Designing a minibinder against RecX

Our target is the regulatory protein RecX from Bacteroidota, possibly just one domain of it.

The target sequence is MNTKRTGYLDEKIALVRAQRLCSRREKCISEVRKDLVRWNVDPGSMEEIVKTLVRQGYIDEERYAVTFARDRVHLNRWGLRKVEYALKSKGISASNIKKAIDEVRELVSLESICDLMEKKARSVKYSNPEELKVKLIRFGLSRGFTYDEVSAAVDIIIRR

We start from this 64-residue minibinder: MSYYDVSDEFRRELIEQLRKMFRDYREYLRRGQIRAARLLFRVFIEYAEFYGLDVDDVLREILQ

The two are predicted to dock like this:
């Protein structure tokens, strides 16, 4: 391994490796920074590597946020609160988070939440209806729905 | 993920959801639904902590 500062990975090798990873799946800046740290890249080189990846279109945080939101809502049935929190934790800007949430907002409905609650209710153990309600609320909150959304859905399915 | 700060708007929305949850918790207690109340309070704590909020700070704000 050719190193410049006591074992650092070569900057050009790191760039090519990062380009390859970004080609396999969307990556945000914070994810790439973690890869560069793990590869022992010189901290002084990381910002230029990230700038190059952004300039070349390998990193695009708007595209990342929209893709992330679509996948989590559509495939994993996440609530929008969980999507927003996860994107914030990744360092995605407020404007790109807003764009991503706006893109998927219509995929979350009271009826879709009711369907999830009905399915979960089939496997929940409980001694009385109020215990069932609270356990379903716990599940819905863990999926990233709001207390208002989950409470409304649970009230509907318990009356059915 | 608890160490990242949330926006002031996001935090205010979380606090309002937690306030509603705490109100329902107290209603369960008033009605004698102790098992449901204890579970809902555990859910309250879990919800707050998942989003990085200090439960004592939340309770202080809710009870003011």
């Amino acid at each position: 391994m050719n190193t410049k500062r006591t074992g650092y990975l070569d900057e050009k090798i790191a760039l090519v490796r990062a380009q390859r990873l970004c080609s396999r799946r969307e990556k945000c800046i914070s994810e790439v920074r973690k890869d560069l740290v793990r590869w022992n890249v010189d901290p002084g080189s990381m910002e230029e590597i990230v700038k190059t990846l952004v300039r070349q279109g390998y990193i695009d945080e708007e595209r990342y946020a929209v893709t992330f939101a679509r996948d989590r809502v559509h495939l994993n049935r996440w609530g929008l609160r969980k999507v927003e929190y996860a994107l914030k934790s990744k360092g995605i800007s407020a404007s790109n988070i807003k764009k991503a949430i706006d893109e998927v907002r219509e995929l979350v409905s009271l009826e879709s939440i009711c369907d999830l609650m009905e399915k979960k209710a089939r496997s929940v153990k409980y001694s009385n209806p109020e215990e069932l309600k609270v356990k379903l609320i716990r599940f819905g909150l863990s999926r990233g729905f709001t207390y208002d959304e989950v409470s409304a859905a649970v009230d509907i399915i318990i009356r059915r | 993920m608890s160490y990242y700060d949330v926006s002031d708007e996001f935090r205010r929305e979380l606090i309002e959801q937690l306030r509603k949850m705490f109100r329902d918790y107290r209603e369960y207690l008033r009605r004698g639904q102790i098992r449901a109340a204890r579970l809902l309070f555990r859910v309250f704590i879990e919800y707050a902590e998942f989003y990085g909020l200090d439960v004592d700070d939340v309770l202080r704000e809710i009870l003011q």

The site on RecX includes a helical stretch carrying Arg81, Glu84 and Tyr85, another carrying Val134, Arg138 and Leu141, and nearby Tyr147 and Asp148. The binder meets it with two helices and an opening loop. Residues numbered above 64 always belong to the target, and the rest to the binder. All structures here are computed, and each gain or loss in binding reflects how a prediction model rates that variant's interface, with nothing measured. Each trial builds on the running best and is compared with it.

We begin with Phe10Met and Phe50Gln, which together are predicted to be helpful. Phe10, in the first helix, lies against Arg81, Glu84 and Tyr85, and methionine keeps only Arg81 and Glu84. In the second helix, position 50 leaves Tyr85 and, as glutamine, hydrogen bonds to the backbone of Leu141. The binder's Tyr4 also gains a backbone hydrogen bond with Tyr85. Removing two rings may let the loop settle there, though we cannot divide the credit. This becomes the running best.

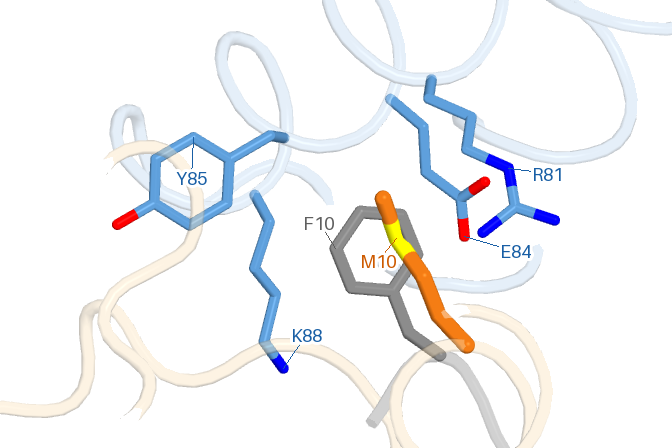
Phe10Met beside Arg81, Glu84 and Tyr85, with the old side chain gray, the new one orange and target residues blue. The close-ups each come from a single predicted structure, whose polar contacts are dashed; the text counts only contacts that most of the models share.

Next come Met21Lys and Glu46Tyr, and predicted affinity decreases sharply. Met21 rests against Tyr147 and Glu46 forms a salt bridge with Arg138, but the variant has no reliable pose to inspect. Putting a charge into a nonpolar contact could be costly, as could losing the bridge. We keep neither change.

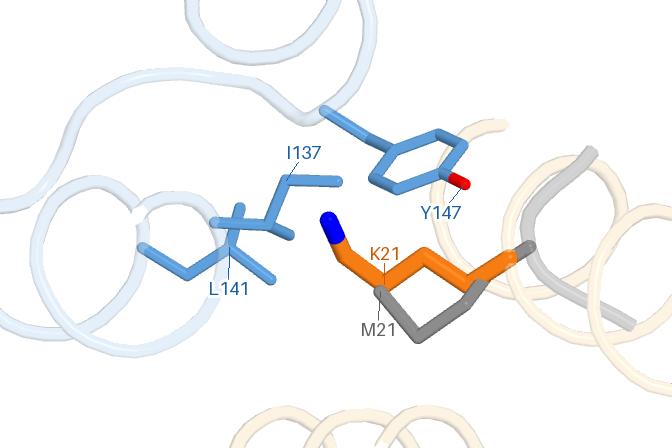
Met21Lys near Ile137, Leu141 and Tyr147, with the variant laid onto the earlier design's pose.

Leu39Ala with Leu40Trp is predicted to be harmful. Both leucines, in the second helix, cover Val134, and Leu39 also reaches Lys135. Alanine only grazes Val134, while tryptophan spreads across Lys133, Val134, Ile137 and Tyr147. Meanwhile Asp24 loses its packing against Tyr147, and Tyr28 against Val134. The big ring may displace its neighbors, or alanine may leave a gap. The leucines stay.

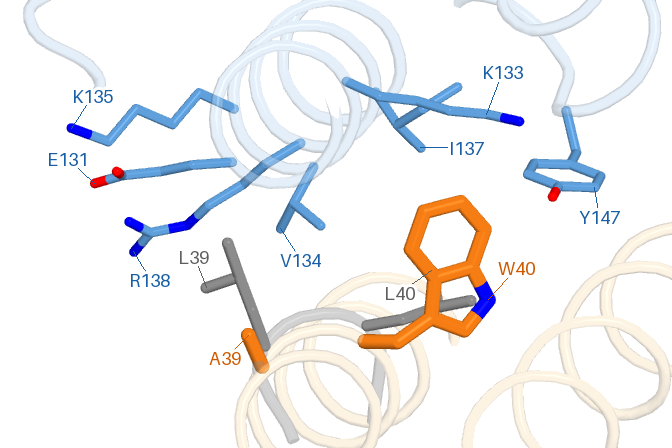
Leu40Trp and Leu39Ala among Lys133, Val134, Lys135, Ile137 and Tyr147.

With Met21Asp and Tyr51Thr, we see a large decrease in predicted affinity. No dependable pose emerges. Aspartate brings a charge to the spot beside Tyr147, and threonine is probably too short to replace Tyr51 against Arg81 and Tyr85. Either could explain the loss, and both are dropped.

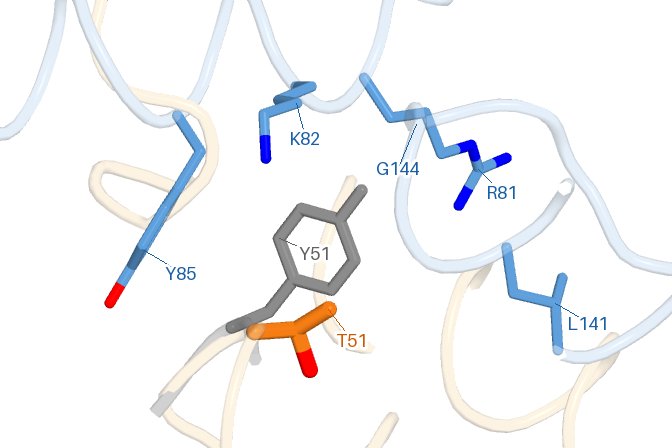
Tyr51Thr near Arg81 and Tyr85, with the variant laid onto the earlier design's pose.

Now take Arg42Glu and Val43Ala, a pair predicted to be advantageous. Arg42, in the second helix, has no lasting contact with the target, whereas glutamate forms a salt bridge with Arg138. Alanine still touches Arg138, as valine did. Elsewhere, Gln17 gains contact with Thr146, and Leu39 with Glu131. Reversing the charge plausibly turns repulsion into attraction, and the smaller neighbor may give Arg138 room. Both changes join the running best.

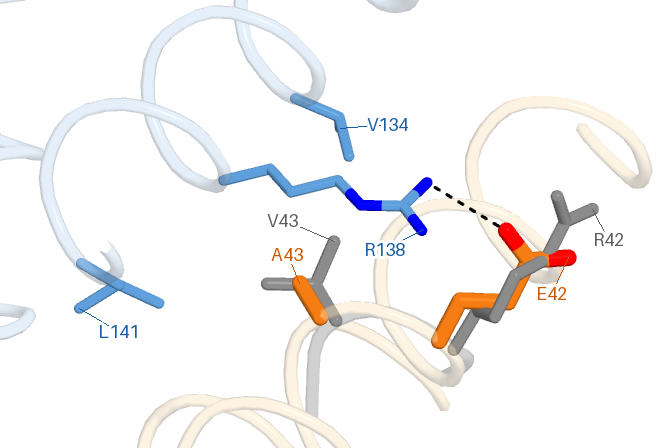
Val43Ala and Arg42Glu near Val134, Arg138 and Leu141.

Tyr4Pro with Glu13Ser is predicted to be harmless. In the loop, proline keeps the backbone hydrogen bond with Tyr85 and nestles against Tyr85, Lys88 and Ser89, though the hydrogen bond to Ser89 goes. In the first helix, serine replaces the salt bridge to Arg81 with a hydrogen bond. That bridge seems dispensable here, but without a gain the running best stands.

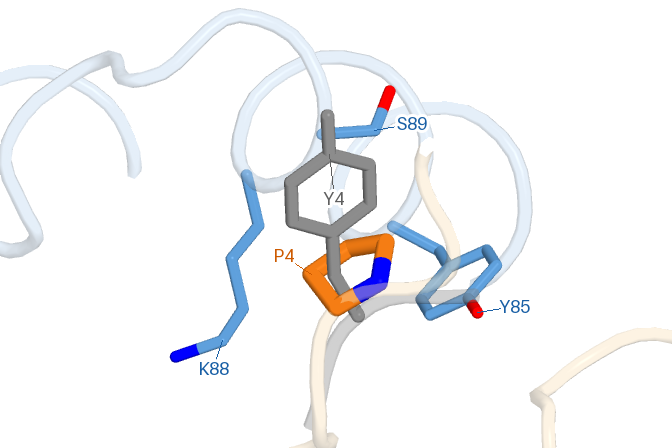
Tyr4Pro beside Tyr85, Lys88 and Ser89.

When Glu13Ser is paired with Tyr51Met, predicted affinity decreases steeply. Serine again hydrogen bonds to Arg81. Methionine keeps the tyrosine's contact with Arg81 but loses Tyr85, and Tyr4 loses its hold on Tyr85 and its packing against Ser89. Since the same serine was tolerated a moment ago, suspicion falls on the missing ring at 51. The pair is discarded.

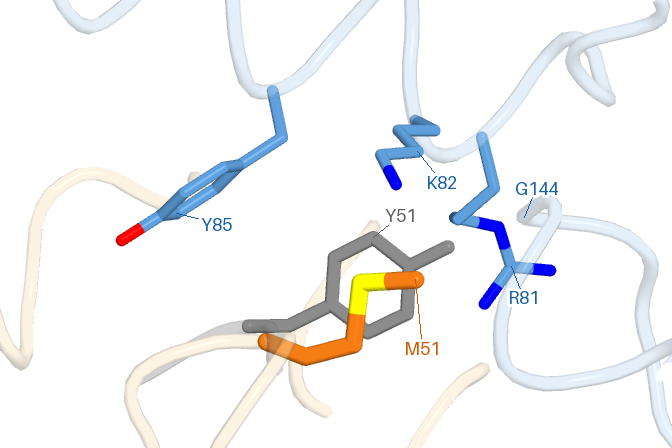
Tyr51Met near Arg81, Lys82 and Tyr85.

Ala36Val and Tyr47Leu, both in the second helix, leave predicted affinity about the same. Valine reaches Glu130, Glu131 and Val134, where alanine made only glancing contact. Leucine sits against Leu141 as tyrosine did, suggesting that a ring is optional there. Arg35 loses its salt bridge with Glu131, so gains and losses may cancel. Neither is carried forward.

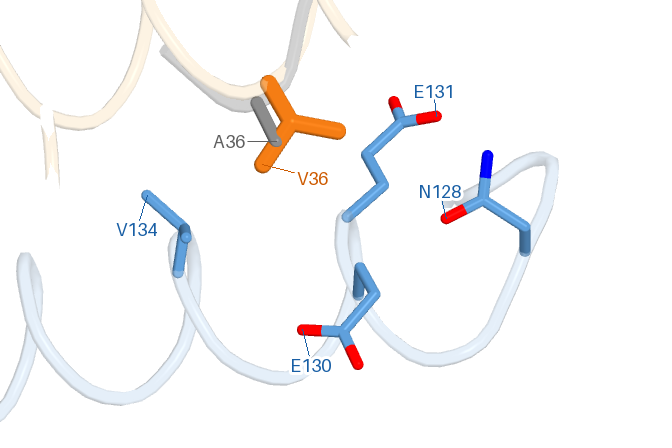
Ala36Val beside Glu130, Glu131 and Val134.

For Glu13Gly with Leu40His, the prediction is a harmful effect. Glycine gives up the salt bridge and scarcely meets Arg81, and it also tends to destabilize helices. Histidine keeps the leucine's contact with Val134 and adds a hydrogen bond to Tyr147, yet a polar ring may suit this greasy patch poorly. We cannot separate the two, and keep neither.

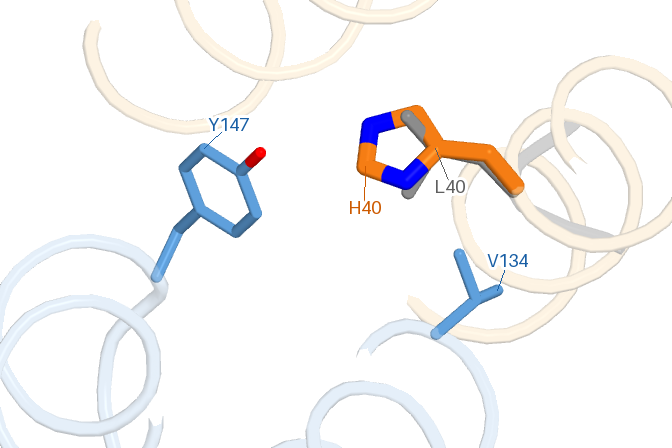
Leu40His beside Val134 and Tyr147.

Tyr3Leu and Tyr4Leu are predicted to be tolerated. Position 3 loses only a faint contact with Tyr85. Leu4 keeps the backbone hydrogen bond with Tyr85 and lies against Tyr85 and Ser89, without the tyrosine's hydrogen bond to Ser89. The loop apparently needs neither ring, and the running best is unchanged.

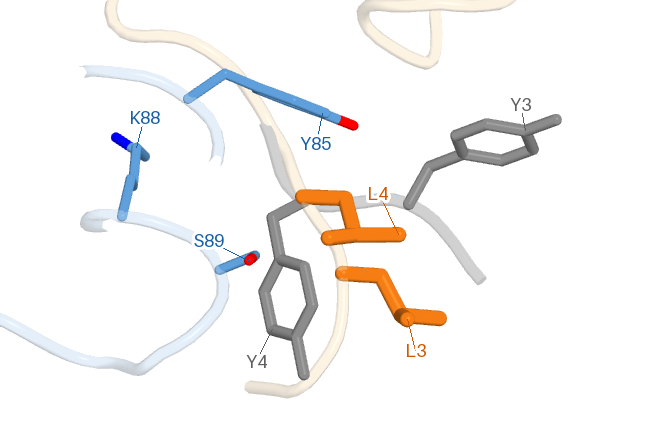
Tyr4Leu and Tyr3Leu near Tyr85, Lys88 and Ser89.

Combining Tyr4Pro with Glu13Gln makes little difference to predicted affinity. Proline again touches Tyr85, Lys88 and Ser89, this time without the backbone hydrogen bond. Glutamine hydrogen bonds to Arg81 in place of the salt bridge, another hint that a neutral polar group can serve. We keep the running best.

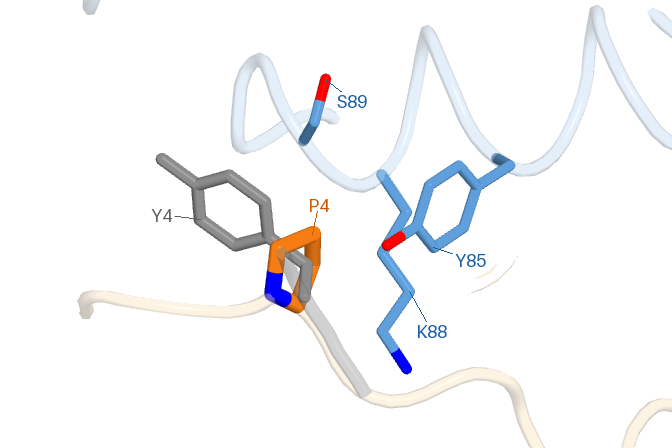
Tyr4Pro alongside Tyr85, Lys88 and Ser89.

Asp24Tyr with Leu40Val is predicted to be very damaging. Asp24, in the first helix, hydrogen bonds to Tyr147. Tyrosine gives up that bond and lies across Lys133, Val134, Ile137 and Tyr147, the same patch that tryptophan reached from position 40. Valine still touches Val134. The lost bond, the added bulk or the shorter side chain at 40 could each be responsible, and both changes are dropped.

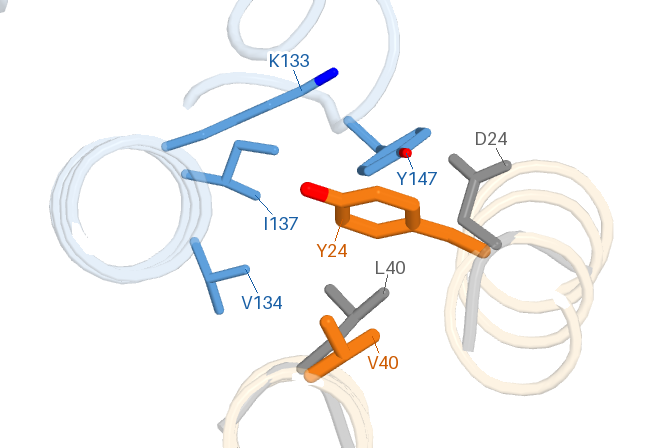
Asp24Tyr and Leu40Val among Lys133, Val134, Ile137 and Tyr147.

Then we have Ser7Lys and Gln33Tyr, both in loops, with no real shift in predicted affinity. Lysine just brushes Lys88, where serine had no stable contact, and tyrosine leans more fully on Glu130 than glutamine did. Tyr4 and Val6 lose contacts with Tyr85 while Met10 gains one. These look like even trades at the rim, and we keep neither change.

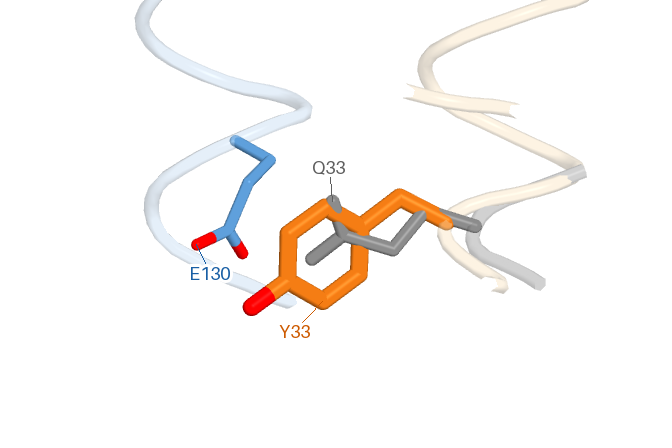
Gln33Tyr beside Glu130.

After Gln17Glu and Tyr47Phe, predicted affinity decreases greatly. The model finds no convincing pose. Gln17, in the first helix, hydrogen bonds to Asp148 and to the backbone of Tyr147 and Asp148. Glutamate lacks the amide's donor group and would put a negative charge beside Asp148. It is the likelier cause, since position 47 accepted leucine against Leu141. The pair is set aside.

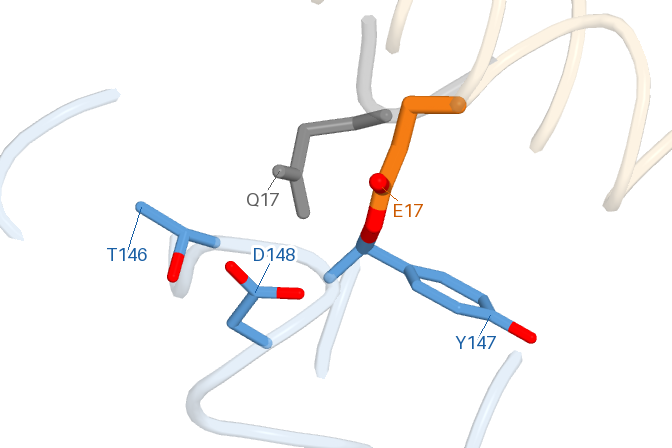
Gln17Glu near Thr146, Tyr147 and Asp148.

Met10Trp and Met21Val together are predicted to be harmless. Tryptophan keeps Arg81 and Glu84, adds Tyr85 and hydrogen bonds to Glu84, while Tyr4 and Val6 lose their contacts with Tyr85. Valine loses the methionine's reach to Leu141 but stays against Tyr147. This fits the idea that position 21 prefers a nonpolar side chain. The running best remains.

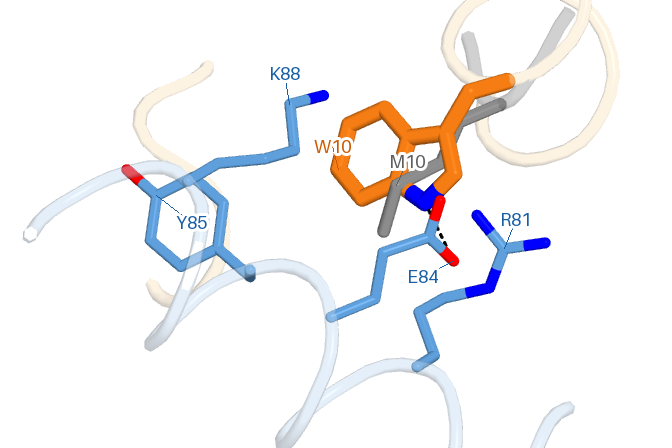
Met10Trp beside Arg81, Glu84 and Tyr85.

The pair Glu13Asp and Ala43Glu is predicted to be strongly harmful. Aspartate preserves the salt bridge with Arg81. Glu43 keeps the alanine's contact with Arg138 and adds a salt bridge, but Glu42 loses its own, and Leu39 parts from Glu131. A third acid may crowd Glu42 and Glu46, although aspartate, a weak helix former, could contribute too. Both are dropped.

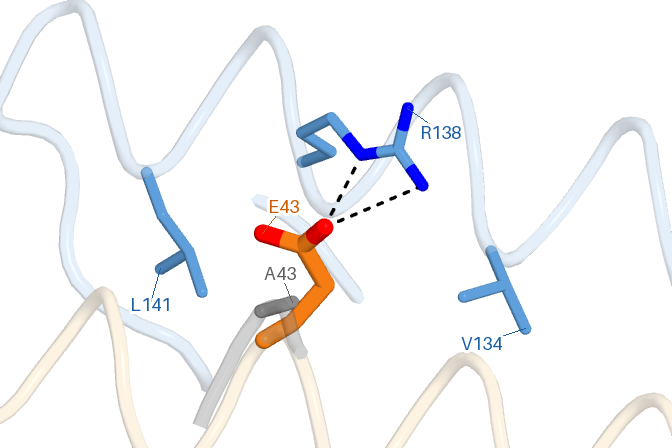
Ala43Glu near Val134, Arg138 and Leu141.

With Lys20Arg and Glu46Asp, predicted affinity holds roughly steady. Like lysine, arginine in the first helix lies along Tyr147 and forms a salt bridge with Asp148. Aspartate retains the bridge to Arg138. Charge seems to matter more than exact shape at these positions, and neither change is adopted.

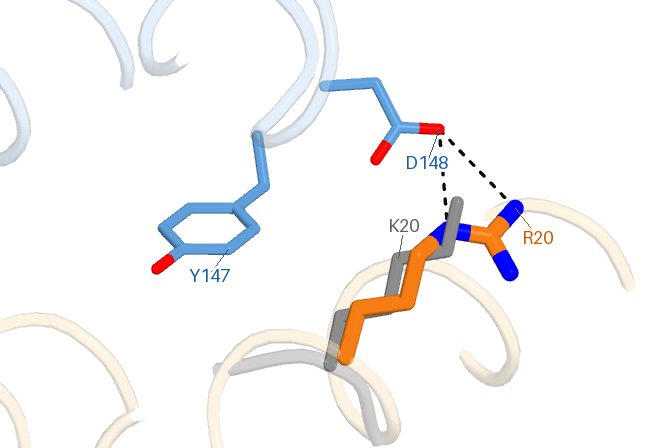
Lys20Arg beside Tyr147 and Asp148.

The best design overall therefore carries Phe10Met, Arg42Glu, Val43Ala and Phe50Gln. It is predicted to bind far better than the starting design, and its modelled interface is confident.

Its sequence is MSYYDVSDEMRRELIEQLRKMFRDYREYLRRGQIRAARLLFEAFIEYAEQYGLDVDDVLREILQ

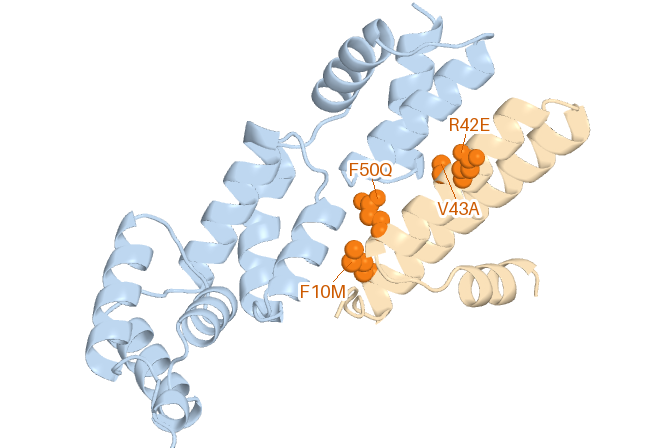
The whole final complex, with the target pale blue, the binder pale orange and side chains that differ from the start as orange spheres.

So what does RecX want from a binder? Because the changes came in pairs, each preference is an inference. Around Tyr147 and Asp148, the predictions favor glutamine at 17, a positive charge at 20, a nonpolar side chain at 21 and aspartate at 24. They favor leucines at 39 and 40 over Val134, and acids at 42 and 46 flanking a small residue at 43 to meet Arg138. Near Leu141, tyrosine or leucine serves at 47 and glutamine at 50. At Arg81 and Tyr85 they favor tyrosine at 51, with methionine or tryptophan at 10, while 13 can be glutamate, glutamine or serine and the loops are forgiving.

The predictions argue against a charge at 21, an acid at 17 or 43, a bulky ring at 24 or 40, and losing the ring at 51, even where such a change brings new contacts.